An antibody Fv against a bacterial HicB family antitoxin

The target is a type II toxin-antitoxin system HicB family antitoxin: MKREFMVYIQWDAESKMFIGTVPALPAAHSYAPTIELLRENIKEAIELVLEDHGESYEDMPTFISLESISIAG

The starting Fv, numbered sequentially along each chain: VH: EVQLQQSGAELVRAGSSVKMSCKASGYSFTRSRMNWVKQRPGQGLEWIGYIRPSLDEAKYNEKFKGKTTLTVDKSSSTAYMQLRSLTSEDSAVYFCARILIGTGPMALDYWGQGTTLTVSS VL: DISMTQGTSSLSARLGDRVTISCRASQDVYGALNWYQQKPDGTVSLLIYYASNLHSGVPSRFSGSGSGTDYSLTISTLEQEDIATYFCQQILDYPWTFGGGTKLEIK

Backbone model:
Amino acid sequence: MKREFMVYIQWDAESKMFIGTVPALPAAHSYAPTIELLRENIKEAIELVLEDHGESYEDMPTFISLESISIAG
Amino acid sequence: EVQLQQSGAELVRAGSSVKMSCKASGYSFTRSRMNWVKQRPGQGLEWIGYIRPSLDEAKYNEKFKGKTTLTVDKSSSTAYMQLRSLTSEDSAVYFCARILIGTGPMALDYWGQGTTLTVSS
Amino acid sequence: DISMTQGTSSLSARLGDRVTISCRASQDVYGALNWYQQKPDGTVSLLIYYASNLHSGVPSRFSGSGSGTDYSLTISTLEQEDIATYFCQQILDYPWTFGGGTKLEIK
Repeated sequence: MKREFMVYIQWDAESKMFIGTVPALPAAHSYAPTIELLRENIKEAIELVLEDHGESYEDMPTFISLESISIAG
Repeated sequence: EVQLQQSGAELVRAGSSVKMSCKASGYSFTRSRMNWVKQRPGQGLEWIGYIRPSLDEAKYNEKFKGKTTLTVDKSSSTAYMQLRSLTSEDSAVYFCARILIGTGPMALDYWGQGTTLTVSS
Repeated sequence: DISMTQGTSSLSARLGDRVTISCRASQDVYGALNWYQQKPDGTVSLLIYYASNLHSGVPSRFSGSGSGTDYSLTISTLEQEDIATYFCQQILDYPWTFGGGTKLEIK
């Protein structure tokens, strides 16, 4: 089972919270007013998803990159 | 409906130990942290610690390390707190309260009714 | 440890008043702050999480605000059922700590 997971972190100005999602484990997500608290929340969310579905994630896609793609605007 | 049902009031001697319980229902017990909070009469609240049932891992406020042991029984959805070497300072109401992992904020969103502990000399 | 101070331990107000309860942290807590209500019978409930977010089922007359070290709980129109003690709690750093509470009474 993989021990490191990439977390995509965004700031939401309306709620004044950081939002974390885990591309490899879409069911794992959380929010918190600080990045440090978010890391704690996300770690627990990941652990819970793996406990519920651990065998289902044996063939997870490998992370390669996050990229920006420009469009007209 | 989420419910946290705590064990009844305890009257115990100084120097002894006590173990109180918090039975959870209405949600998945393993999807939470179970916290414990102390309230002495006329005083504020003190966070004792929490336990994660899924991992059987506890985190303690340093003030309560050595005094307390947090455990769980997953099969009965029950959290336990043991207090040892009791003194009059341990006379208080003790609450269990949950934090829901994953979809909830880091907040104690449901509380038990409290267990009153009286320590006699 | 982060200490939390509620400067007013007891507050009296009339029904219908706007009431504000203050909470100060010994350092910035960046909105990592929750509010709880303890009714006279001892029952405790969550009101506000992360400084300003209303917990499900809490009446809209309750609101939270603040930043940095200074936070407030406001009841826009005081009702009889709001007789209680109100506690703030910081969750920025362990050990988590509560304010000393503000007992709210109707005069």

All structures and outcomes here are computed predictions, not measurements, and real binding may differ.

Carrying glutamate in place of VH Leu100 and glycine in place of VL Tyr30, the first mutant is predicted to bind more strongly than the starting design, and it becomes the baseline. VH position 100, in CDR-H3, makes no lasting contact as either residue. The CDR-L1 tyrosine lay against the target's Thr34, whereas glycine only grazes the Pro33–Thr34 loop. VL Leu92 now rests on Thr34, while VL Tyr50 loses a hydrogen bond to the backbone of target Tyr31. Removing the ring may let this corner settle more closely, but the pair does not tell us which substitution helps.

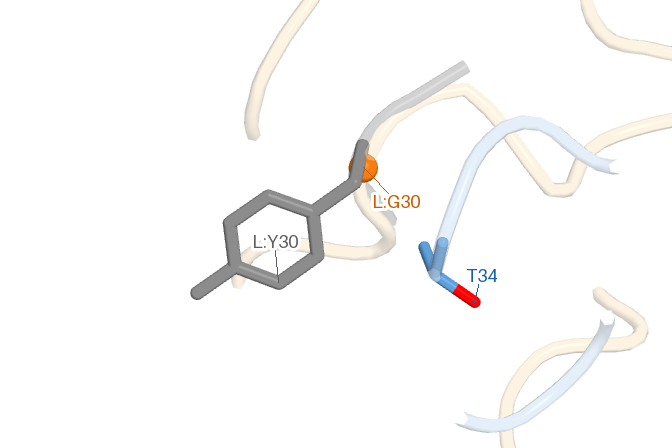
Glycine in place of VL Tyr30 near target Thr34, with the old side chain gray, the new residue orange and the target blue. Throughout, dashed lines are the polar contacts of just the one model drawn; some don't hold up in repeat predictions, and the text doesn't count them.

With glutamine in place of VL Leu92, the mutant outperforms the baseline in the prediction and is carried forward. This CDR-L3 side chain keeps leucine's contact with the target's Thr34 and adds a hydrogen bond to it. Threonine offers a hydroxyl as well as a methyl group, so an amide of similar reach is plausibly the better partner.

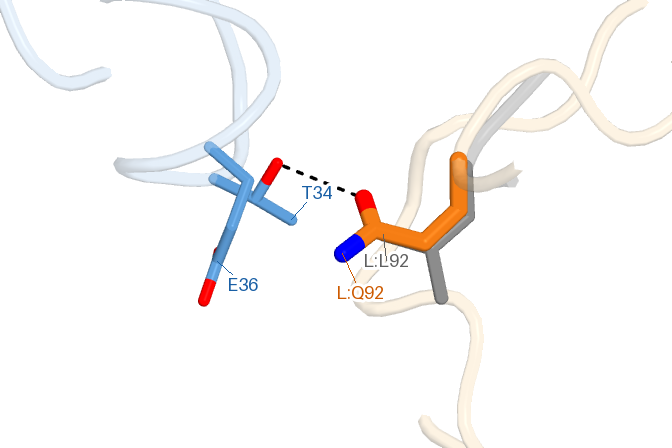
Glutamine in place of VL Leu92, with target Thr34 and Glu36.

Swap in serine for VH Gly104 and arginine for VL Tyr94, and the Fv ends up a weaker predicted binder. In CDR-H3, a glancing contact with the target's Tyr31 becomes an equally faint one with Asn41. In CDR-L3, Tyr94 both leaned on and hydrogen-bonded to target Glu40, and arginine substitutes a salt bridge. The charge pair may not repay the loss of the ring, though the serine could also be responsible.

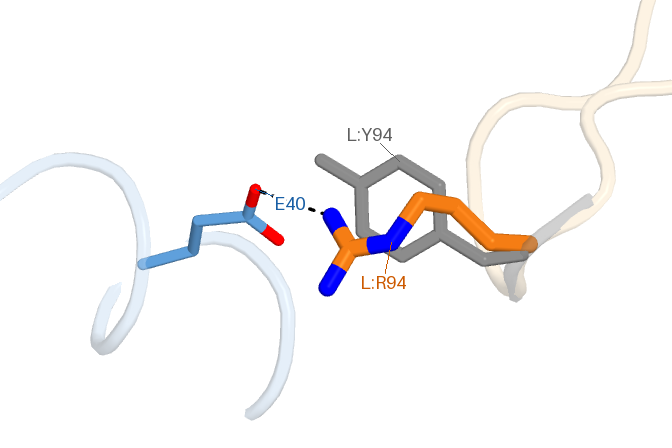
Arginine in place of VL Tyr94, with target Glu40.

According to the prediction, the mutant with asparagine in place of VL Gly30 and methionine in place of VL Gly31 binds worse than the baseline. Both glycines only brushed the target, while the new side chains sit against its Thr34 and Pro33, respectively. However, VL Gln92 loses its hold on Thr34, hydrogen bond included. Filling out CDR-L1 seems to displace a more useful interaction.

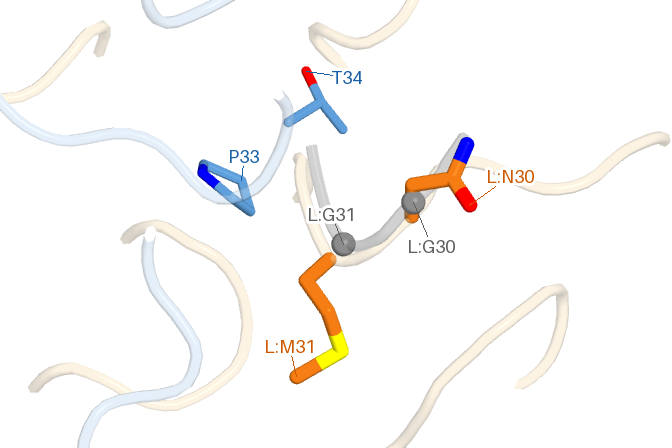
Asparagine and methionine in place of VL Gly30 and Gly31, with target Pro33 and Thr34.

Introduced together into CDR-H2, lysine in place of VH Tyr50 and tyrosine in place of VH Arg52 impair modelled binding. Lysine turns marginal contacts with the target's helical Glu40 and Glu44 into salt bridges. Tyrosine at 52 still lies against Glu44 and hydrogen-bonds to it, but arginine's salt bridges to Glu44 and Glu47 are gone, and VH Arg33 loses its bridge to Glu40. The lysine may simply be competing for carboxylates that already had a partner.

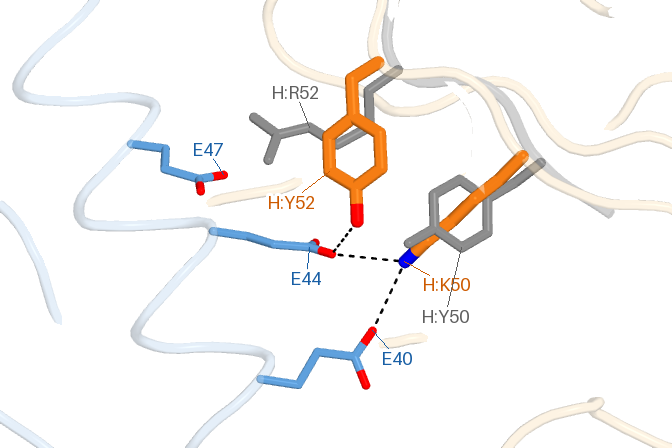
Lysine and tyrosine in place of VH Tyr50 and Arg52, with target Glu40, Glu44 and Glu47.

Carrying tyrosine in place of VL Gly30, the Fv is expected to bind more weakly than the baseline. This restores the original residue and its contact with the target's Thr34, with no other contact changing to explain the drop. Because the substitution stands alone, it shows that glycine is preferred to tyrosine here in this background, perhaps because the loop needs room or backbone freedom.

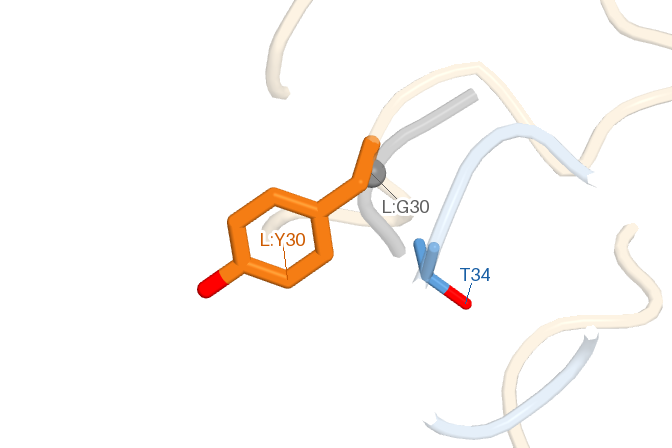
Tyrosine in place of VL Gly30, with target Thr34.

The combination of glutamine in place of VH Gly104 and asparagine in place of VL Tyr94 underperforms the baseline in the model. Neither new residue holds a contact with the target. Asparagine is probably too short to reach Glu40 as the tyrosine did, and a new hydrogen bond from VL Gln92 to target Glu36 does not rescue the mutant. These two positions have again changed together, so their effects cannot be separated.

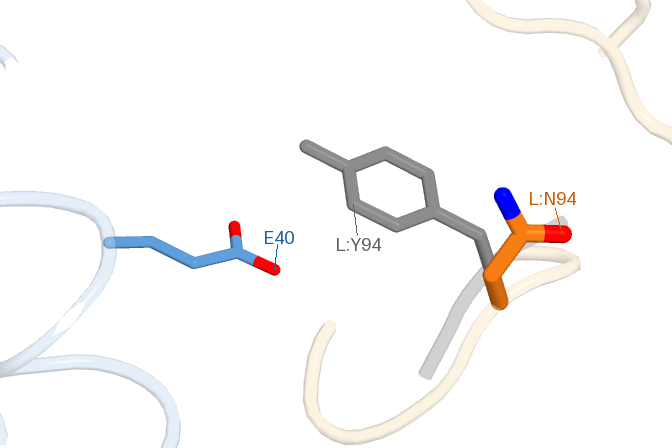
Asparagine in place of VL Tyr94, with target Glu40.

Swap in lysine for VH Pro105 and alanine for VL His55, and the Fv ends up a stronger predicted binder, which makes it the new baseline. Lysine only skims the target's Tyr31, as proline did, and VL position 55 in CDR-L2 stays out of contact. The changes appear elsewhere: the VH Gly104 backbone hydrogen-bonds to target Asn41, VL Gln92 hydrogen-bonds to Glu36, and VL Tyr50 slips off Ala32. Losing proline might free CDR-H3 to adjust, and lysine suits an acidic target, but neither substitution is tested alone.

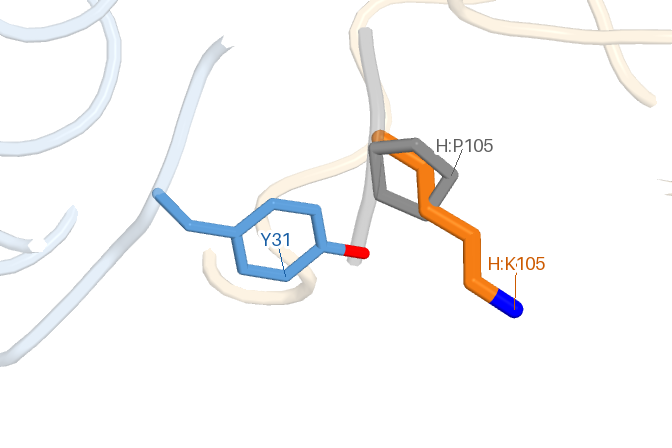
Lysine in place of VH Pro105, with target Tyr31.

According to the prediction, the mutant with isoleucine in place of VH Leu55 and tryptophan in place of VL Tyr50 binds far worse than the baseline. The CDR-H2 substitution removes only a slight contact with the target's Glu47. VL Tyr50, in CDR-L2, nestled among target Met17, Tyr31, Pro33 and Leu37 and hydrogen-bonded to Asn41. Tryptophan covers the same patch plus Ala32, but the hydrogen bond disappears and VL Ile91 comes away from Leu37. The larger ring, lacking a hydroxyl, is the likelier cause.

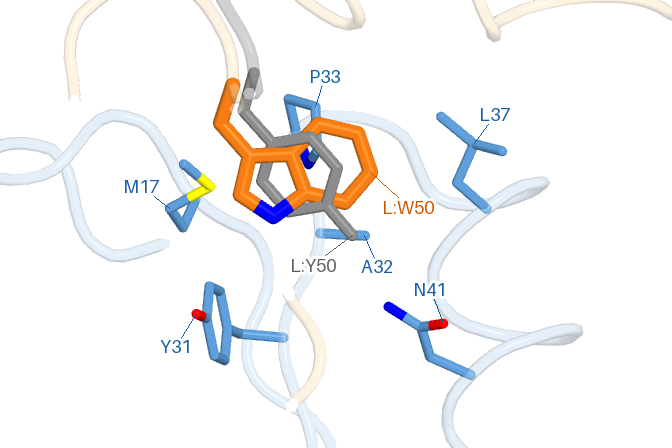
Tryptophan in place of VL Tyr50, with target Met17, Tyr31, Ala32, Pro33, Leu37 and Asn41.

Placed in the baseline, leucine for VH Arg52 and tryptophan for VL Tyr94 severely impair predicted binding. Leucine abandons arginine's salt bridges with the target's Glu44 and Glu47 and finds nothing to replace them. Tryptophan hardly reaches Glu40, where tyrosine had close contact and a hydrogen bond. Both substitutions take polar partners away from the acidic helix, and either could account for much of the loss.

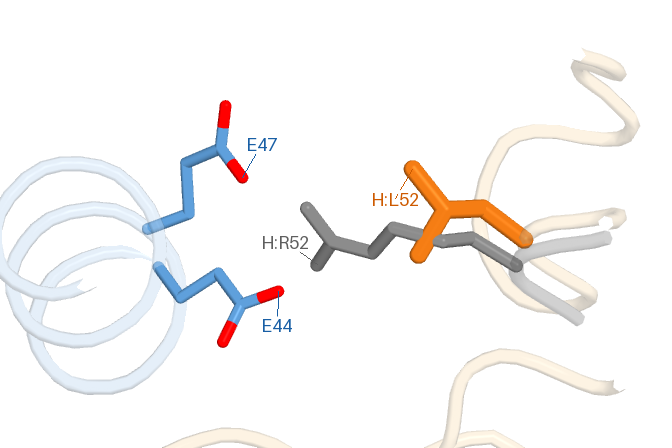
Leucine in place of VH Arg52, with target Glu44 and Glu47.

Carrying asparagine in place of VH Ser54 and valine in place of VH Gly102, the Fv forms a weaker modelled interaction than the baseline. In CDR-H2, serine was just within reach of the target's Glu51, while asparagine rests against it and makes a hydrogen bond. In CDR-H3, valine stays as tenuously in touch with target Leu48 as glycine was. The contacts do not explain the result, although a branched residue might strain the loop.

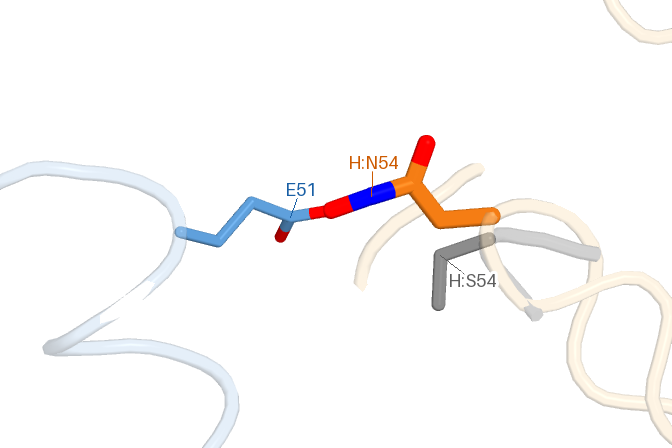
Asparagine in place of VH Ser54, with target Glu51.

With arginine alone in place of VH Ser54, the mutant roughly matches the baseline in the prediction, and the serine stays. Arginine converts the faint contact with the target's Glu51 into a salt bridge. At the rim of the site, such a pair may gain little more than it costs to shed water and order a long side chain.

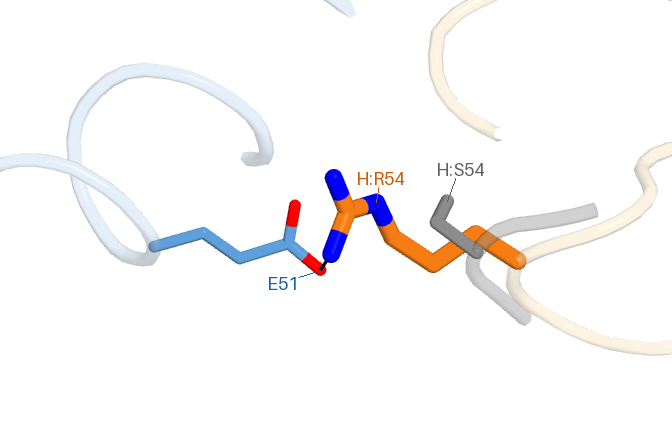
Arginine in place of VH Ser54, with target Glu51.

Swap in lysine for VH Ile101 and tyrosine for VL Ile91, and the Fv ends up a much weaker predicted binder. Lysine keeps the CDR-H3 contacts with the target's Glu44 and Leu48 and adds a salt bridge to Glu47, while in CDR-L3 tyrosine trades Leu37 for Pro33. The whole Fv shifts. VL Tyr50 leaves target Tyr31 and Leu37, VH Gly104 loses its bond to Asn41, and VH Arg52 approaches the like-charged target Lys43. New hydrogen bonds, from VH Arg33 to Asn41 and from the VH Gly102 backbone to Ser30, apparently cannot offset the disrupted hydrophobic fit.

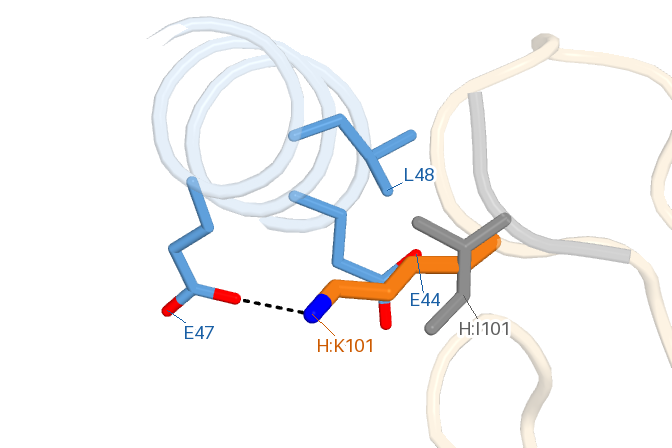
Lysine in place of VH Ile101, with target Glu44, Glu47 and Leu48.

According to the prediction, the mutant with tyrosine in place of VH Arg33 and threonine in place of VH Ser54 binds much worse than the baseline. Arg33, in CDR-H1, bridged the target's Glu40 and Glu44, but tyrosine contacts and hydrogen-bonds to Glu44 only. VH Arg52 also lets go of Glu44, which picks up a hydrogen bond from the VH Gly102 backbone. Threonine lies against target Glu51. The collapse of the central charge network is the more plausible explanation.

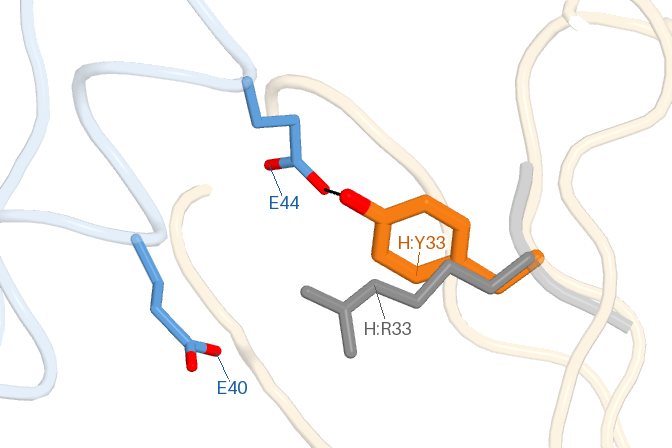
Tyrosine in place of VH Arg33, with target Glu40 and Glu44.

Brought into the baseline, aspartate in place of VH Arg31 and glycine in place of VH Arg33 sharply impair expected binding. Arg31 lay along the target's Leu48 and paired with Asp52, while Arg33 held Glu40 and Glu44. The mutant cannot be placed reliably on the target, so its contacts are unknown. Stripping positive charge from CDR-H1 and facing a carboxylate toward an acidic helix presumably removes much of the attraction.

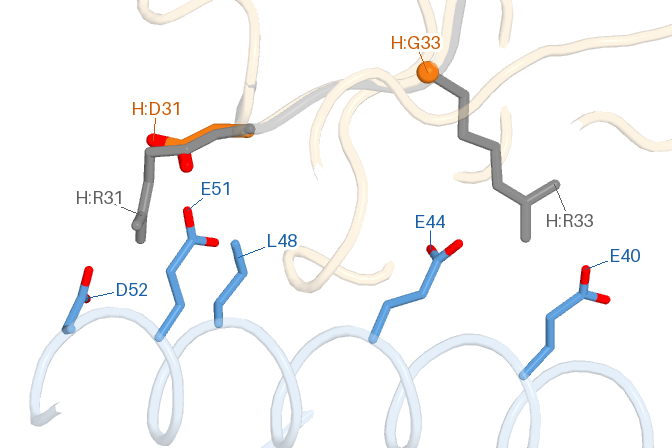
Aspartate and glycine in place of VH Arg31 and Arg33, overlaid on the baseline's pose, with target Glu40, Glu44, Leu48, Glu51 and Asp52.

The best design therefore carries VH Glu100 and Lys105 with VL Gly30, Ala55 and Gln92. It is predicted to bind far better than the starting Fv, with moderate confidence in the interface.

Its sequence is: VH: EVQLQQSGAELVRAGSSVKMSCKASGYSFTRSRMNWVKQRPGQGLEWIGYIRPSLDEAKYNEKFKGKTTLTVDKSSSTAYMQLRSLTSEDSAVYFCARIEIGTGKMALDYWGQGTTLTVSS VL: DISMTQGTSSLSARLGDRVTISCRASQDVGGALNWYQQKPDGTVSLLIYYASNLASGVPSRFSGSGSGTDYSLTISTLEQEDIATYFCQQIQDYPWTFGGGTKLEIK

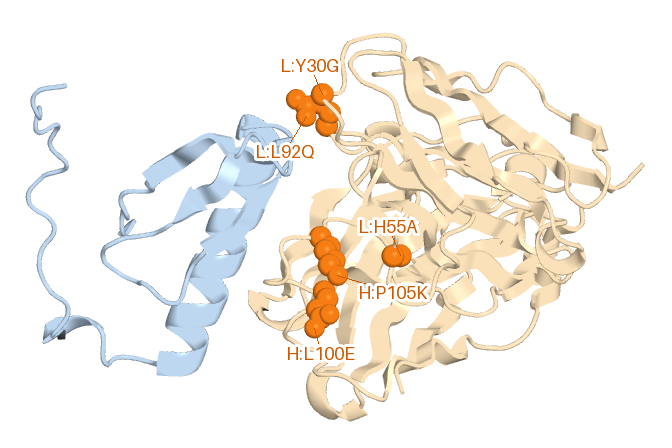
The final complex, with the target pale blue, the binder pale orange and side chains that differ from the start as orange spheres.

The predictions favor a binder that meets the target's acidic helix with arginines: VH Arg31 at Asp52, VH Arg33 at Glu40 and Glu44, and VH Arg52 at Glu44 and Glu47. Alongside these, they favor aliphatic side chains, with VH Ile101 on target Leu48, and VH Met106 and VL Ile91 on Leu37. Tyrosine suits VL 50, covering the patch around target Tyr31 while bonding to Asn41, and VL 94, where it holds Glu40. Much of this support comes from paired substitutions, so individual contributions remain uncertain. The cleanest preferences lie beside target Thr34: glutamine at VL 92 and glycine at VL 30.

The models argue against adding bulk in CDR-L1, exchanging the interface tyrosines for tryptophan, removing the arginines, or replacing the CDR-H3 glycines, though these too were mostly tested in pairs. Extra salt bridges brought no predicted gain, whether at the rim or at the expense of existing contacts.